Designing a minibinder against an actinomycete MarR-type protein

The target is an HTH marR-type domain-containing protein from Actinomycetes.

Target sequence: MPPTEQELDVVDEIAASFEREGLPLITGRVIGWLLISDPPEQSAAQLAEVLGVSRSSISTATRMLTPGGLVERVRTRDSRVELFRIAPDGWSRMLAERHARATAFRRVLEHGLDVLADEPDARRDRLVNVHELYLFLESELPALWERWESRRTGGDR

Starting binder: SDDDDGGISERKLRLILAVTKYYFSKFEKYVEEHPDDDDEEVKKEYNKMMDGIYLAVILILSSDD

Computed backbone of the complex, before any changes:
């Protein structure tokens, strides 16, 4: 079924939100359509038609979105056409990846603070501030995500 | 207040966005130019992009205005 004008407006609003985070506009429009499409699985041809762009633009967008886990390829034994969808756990996987990066970088910051252990506060302060930020993020993000997941799955009366 | 709203300056925020857009654009160009690279190679480049963004953002947030 072709998208309604209102559905395309939602797609464009979603795309604009991701563009503010630096994502190319077409790539954000792929996310936007996959979030509302019926069926949830879409081929490259369907994406190109709905969004009014070339197949090569869709290939670029989907290849940008699959490494982080948000979009996954769906391959079935009976289908000769590759399909794409928002992965059921895609948002959770993206958050987990960001958490792992923050932990890894916090350890780099700790090594830097060890190297500067005997230096004056004025030399260490910038690194201390970043380390404190990452320590806070490392402690808060997983808890925040767990609270969210608890609300989504346990929200019945 | 009139000049400083606390937190992150508008200049820092604009620089963070510019750097993020630069890295996404660079990754987009890589993907366009390497249609035959497998998922493992694309993931390595994706990870380089994300690591670059995180480092650049931290350096910007840590810098003096």

Every structure here is computed, and every verdict on binding is a prediction rather than a measurement.

Step 1. Problem: We mutate F to Y at position 24, in the binder's first helix, where F packs against target G22 and L23. How does this affect predicted recognition of the target? Solution: Recognition looks essentially the same. Y24 keeps both contacts and adds target P24, but the hydroxyl seems to earn nothing. The starting binder remains the template, our best design so far.

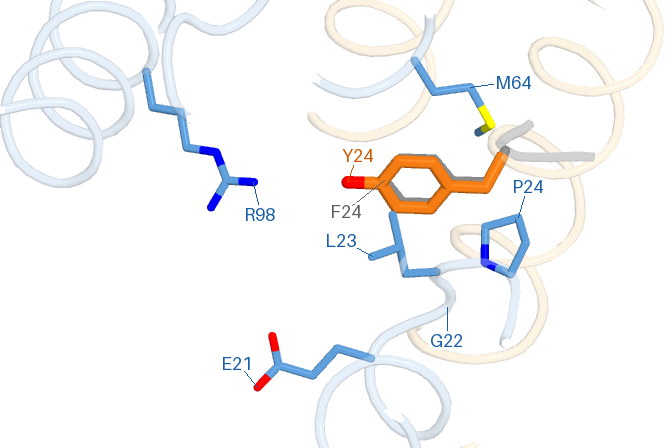
F to Y at position 24 near target G22, L23 and P24, with the old side chain gray, the new one orange and target residues blue. Only one of the repeated predictions is pictured each time, with dashes for its possible hydrogen bonds; only those that persist from model to model count as bonds in the text.

Step 2. Problem: Binder E32, also in the first helix, rests against target T60. Would E to A at position 32 outcompete the template? Solution: Plausibly not; the two are predicted to be evenly matched. A32 only grazes T60, suggesting that this contact contributes little. The template stays.

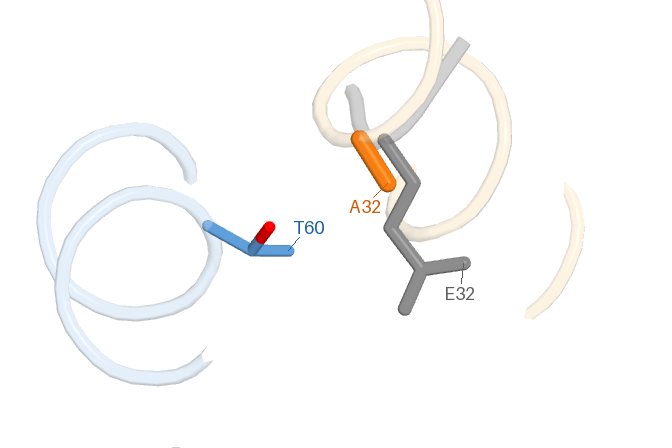
E to A at position 32, beside target T60.

Step 3. Problem: We pair E to K at position 32, against target T60, with D to Q at position 39, where the second helix forms a salt bridge with target R73. Is this an improvement? Solution: No, predicted binding is on par, and the template stays. K32 still meets T60, while Q39 lies against R73 without the charge pairing. Neither acid appears essential.

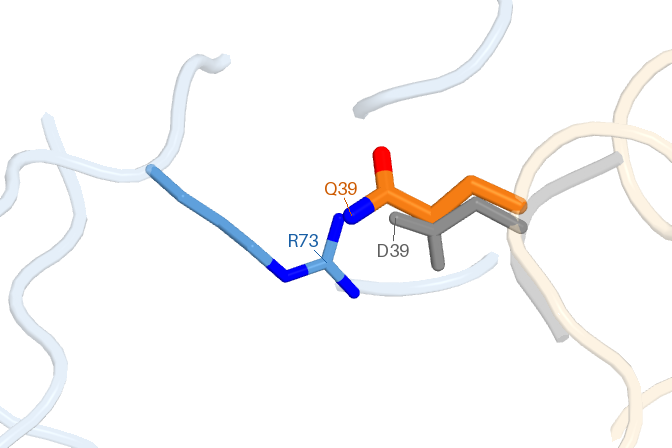
D to Q at position 39, beside target R73.

Step 4. Problem: Take T to A at position 20, which skims target E21 and G22, and F to L at position 24, which sits on target G22 and L23. Would swapping in this variant improve our hit? Solution: No, it is a predicted setback, and we discard it. No reliable bound arrangement emerges. Leucine may cover the glycine less well than a flat ring, but either mutation could be responsible.

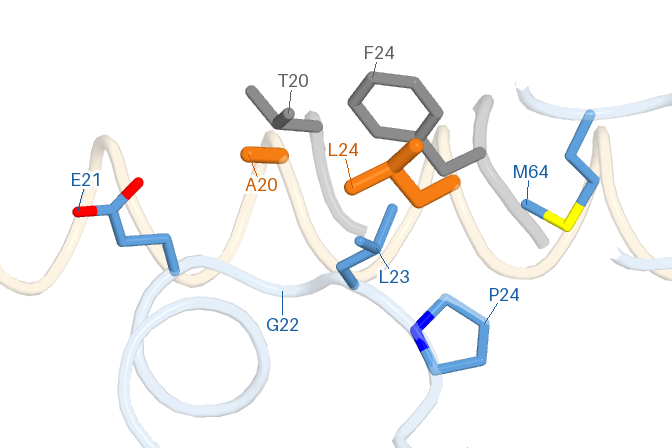
T to A at position 20 and F to L at position 24, near target E21, G22 and L23.

Step 5. Problem: We combine F to Y at position 24, on target G22 and L23, with V to A at position 31. Binder V31 contacts target T60 and R63, and has a backbone hydrogen bond with the latter. What is the predicted effect on binding? Solution: Neutral. Y24 adds target P24 and M64, while A31 keeps only T60. Neighboring contacts shift, with binder F27 reaching R63, which may compensate. The template is unchanged.

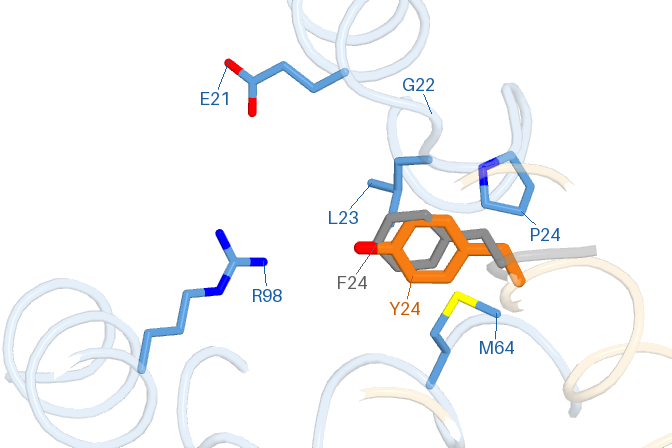
F to Y at position 24, near target G22, L23, P24 and M64.

Step 6. Problem: Consider L to Y at position 17, where the first helix brushes target R20 and E21, and H to N at position 34, a loop residue with a backbone hydrogen bond to target R63. What happens to recognition? Solution: It is predicted to improve, and this becomes the template. Y17 hydrogen-bonds to target E19 and packs against E19, R20 and G22, while binder K21 gains a salt bridge to E19. N34 keeps the existing bond. Tyrosine's broad ring and hydroxyl are the likelier cause, though neither mutation is tested alone.

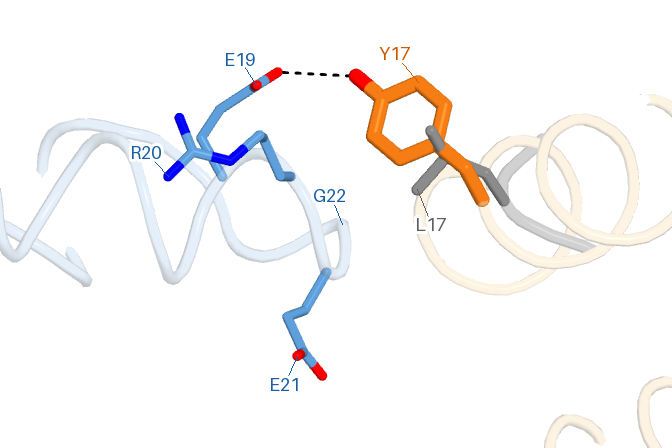
L to Y at position 17, near target E19, R20 and G22.

Step 7. Problem: We make Y to T at position 17, which engages target E19, R20 and G22, and D to T at position 39, which pairs with target R73. Would this outcompete the template? Solution: No, the prediction is that it would lose, so we drop it. T17 hardly reaches R20, and T39 hardly reaches R73. Since step 3 tolerates losing that salt bridge, the missing ring is the stronger suspect, although threonine at 39 may also cost something.

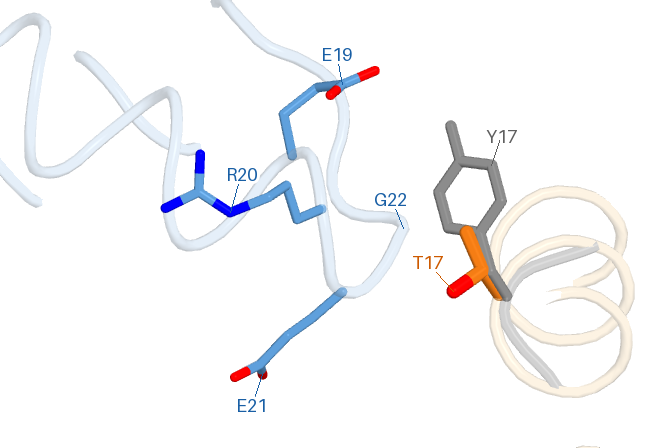
Y to T at position 17, near target E19, R20 and G22.

Step 8. Problem: Take D to A at position 37, a loop residue with a backbone hydrogen bond to target R63, and Y to F at position 54, where the second helix leans on target R101. Is this an improvement? Solution: Yes, a predicted improvement, and our new template. A37 preserves the backbone bond. F54 packs against target A102 and Y134, and binder I58 gains target L133, although binder N47 loses its hydrogen bond and M50 its packing with R101. Shedding the hydroxyl may suit this nonpolar patch, but removing the loop's charge could also help.

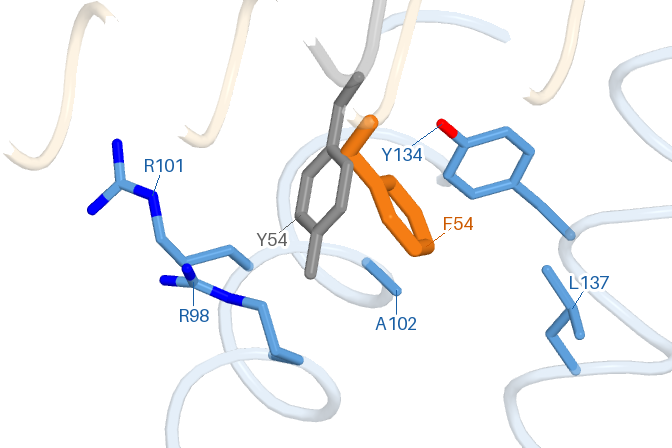
Y to F at position 54, near target R101, A102 and Y134.

Step 9. Problem: In the second helix, we make Y to I at position 46, which covers target P67 and G68, and L to N at position 59, which touches target V130. Would this swap improve our hit? Solution: No, it is a large predicted setback, and the template stays. The binder finds no convincing placement. Losing a ring over proline and glycine could explain this, as could making a hydrophobic contact polar; we cannot separate them.

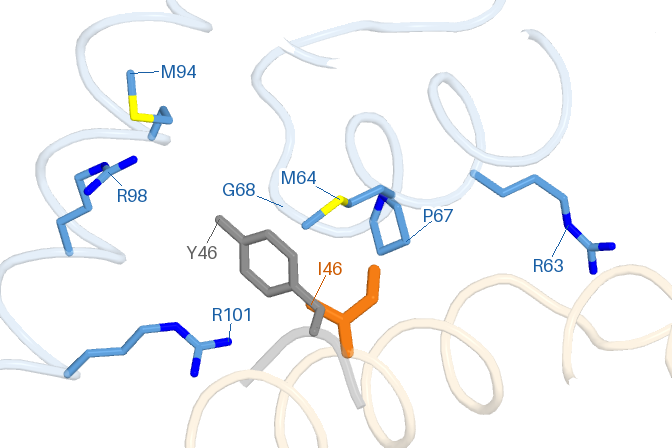
Y to I at position 46, near target P67 and G68.

Step 10. Problem: We pair K to Q at position 21, only loosely touching target E19 and G22 in this template, with L to V at position 55, which packs against target F105. What is the predicted effect? Solution: Negative, so neither is kept. Q21 just skims G22, the shorter V55 leaves F105 and grazes target Y134, and binder Y17 loses its hydrogen bond to E19. Both ends of the interface seem to loosen.

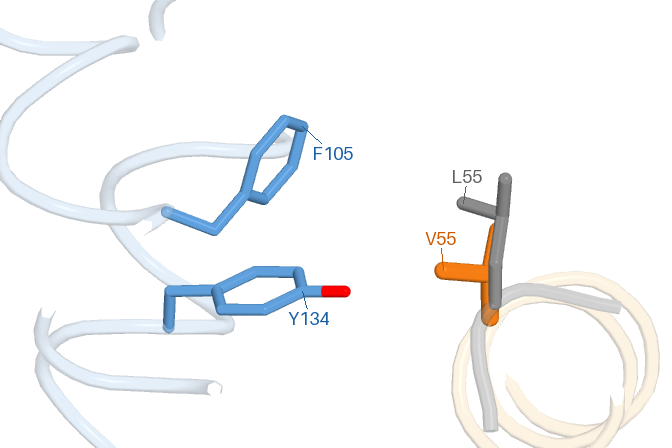
L to V at position 55, near target F105 and Y134.

Step 11. Problem: Consider F to Q at position 54, which sits on target A102 and Y134, and I to K at position 58, which sits on target L133 and Y134. How does recognition respond? Solution: It is predicted to suffer greatly, and we keep the template. Q54 hydrogen-bonds to the backbone of target R101 and K58 lies against target F105, but the former packing is gone. Polar and charged groups are probably poor partners for this hydrophobic surface.

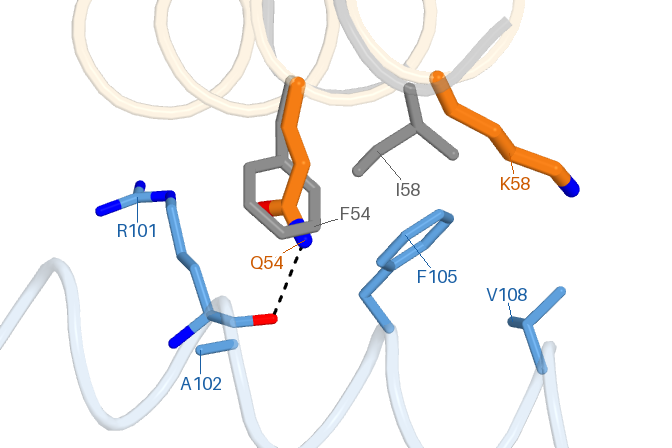
F to Q at position 54 and I to K at position 58, near target R101, A102 and F105, with the old binder laid onto the new pose.

Step 12. Problem: In this template, binder T20 hydrogen-bonds to the backbone of target E21. Would T to K at position 20 outcompete it? Solution: Yes, the prediction suggests it would, and it becomes the template. K20 packs against E21 and forms a salt bridge with it, while binder N47 and M50 recover their interactions with target R101. This mutation comes alone, so it earns the credit, probably because a long, positive side chain complements the acid.

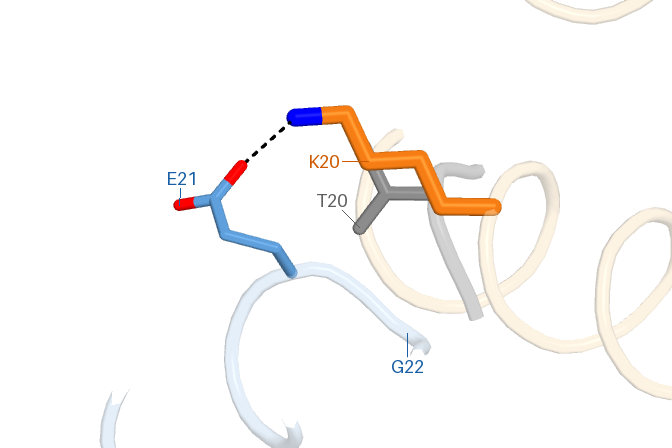
T to K at position 20, beside target E21 and G22.

Step 13. Problem: We combine D to E at position 2, a loop residue with no lasting target contact, and F to Y at position 24, on target G22 and L23. Is this an improvement? Solution: No, predicted binding is on par, and neither is kept. E2 remains unengaged and Y24 makes the same contacts, as suits two conservative mutations.

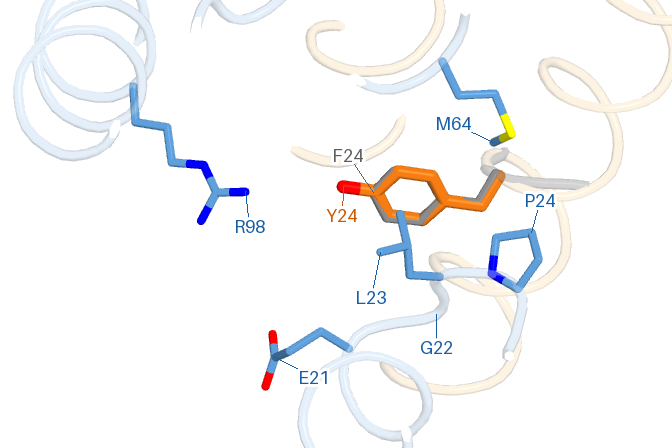
F to Y at position 24, near target G22 and L23.

Step 14. Problem: Take K to V at position 21, now salt-bridged to target E19, and Y to E at position 46, over target P67 and G68. Would this swap improve our hit? Solution: No, it is a predicted setback, and the template stays. V21 loses the salt bridge. E46 keeps P67 but brings its negative charge near target E97, and binder K43 loses its hydrogen bond to the P67 backbone. Lost attraction and new repulsion may both contribute.

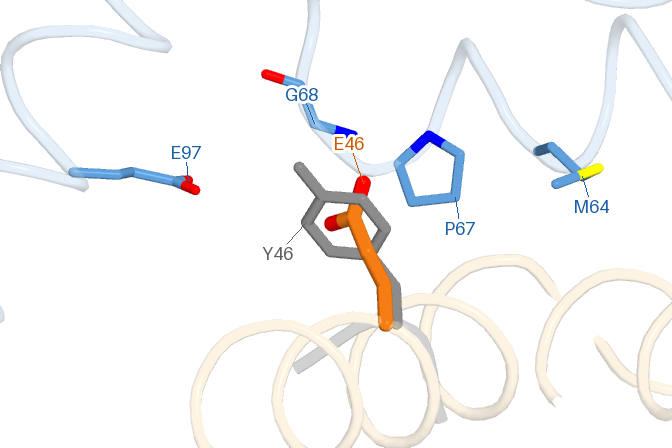
Y to E at position 46, near target P67, G68 and E97.

Step 15. Problem: We try F to Y at position 24 alone on the current template, where F still rests on target G22 and L23. What is the predicted effect? Solution: Neutral. The contacts are unchanged, suggesting that the shared ring does the work. We keep F24.

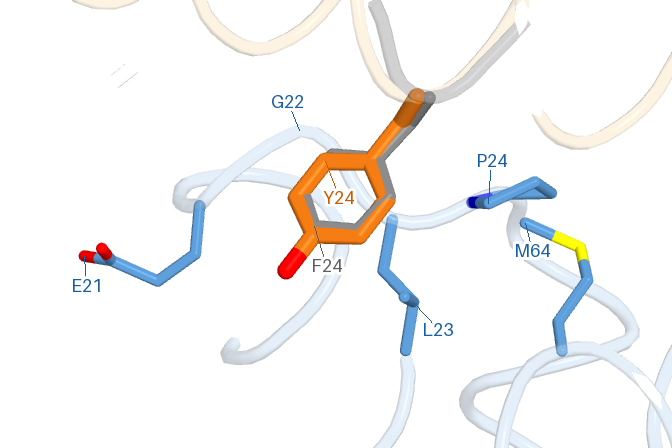
F to Y at position 24, beside target G22, L23 and P24.

Step 16. Problem: We pair F to Y at position 24, on target G22 and L23, with S to L at position 62, which makes no stable target contact from the second helix. What happens to recognition? Solution: Predicted recognition is essentially the same, so the template stays. Y24 keeps its contacts and L62 reaches target V130, an extra touch that brings no evident benefit.

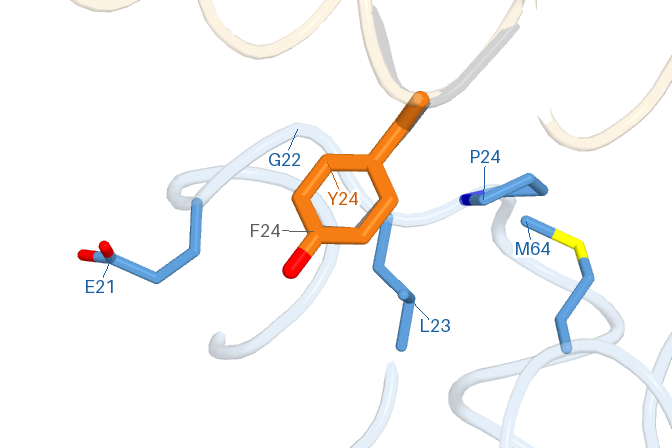
F to Y at position 24, with target G22, L23 and M64.

The best design overall comes from step 12 and carries Y17, K20, N34, A37 and F54. It is predicted to bind far better than the starting binder, with a confidently modelled interface.

Final binder: SDDDDGGISERKLRLIYAVKKYYFSKFEKYVEENPDADDEEVKKEYNKMMDGIFLAVILILSSDD

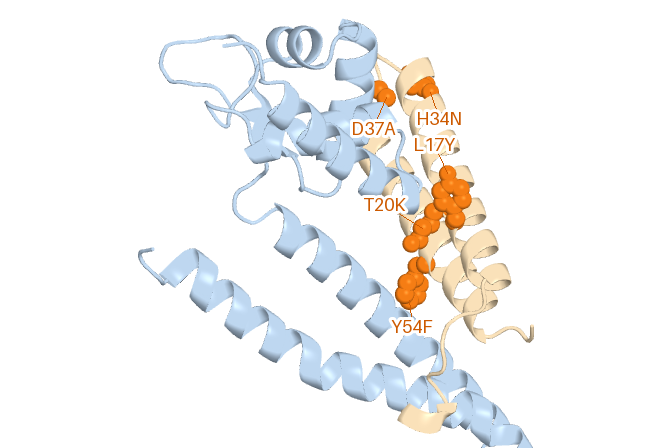
The whole final complex, with the target pale blue, the binder pale orange and the side chains that differ from the start as orange spheres.

So what does this target want? On the binder's first helix, the predictions favor tyrosine at 17 against target E19 and R20, lysines at 20 and 21 facing target E21 and E19, and either F or Y at 24 over target G22 and L23. The binder's loop holds target R63 through backbone bonds, which survive the mutations at 34 and 37, while position 32 accepts alanine or either charge.

On the second helix, they favor an aromatic ring at 46 over target P67 and G68, and hydrophobic F54 and I58 against target A102, F105 and Y134. Binder K43 pairs with target E97, and N47, M50 and D51 surround target R101, though these positions are never varied. Most warnings come from paired mutations and are therefore tentative: avoid removing the rings at 17, 24 and 46, placing an acid near target E97, losing the charge at 21, shortening L55, or putting polar side chains at 54, 58 and 59.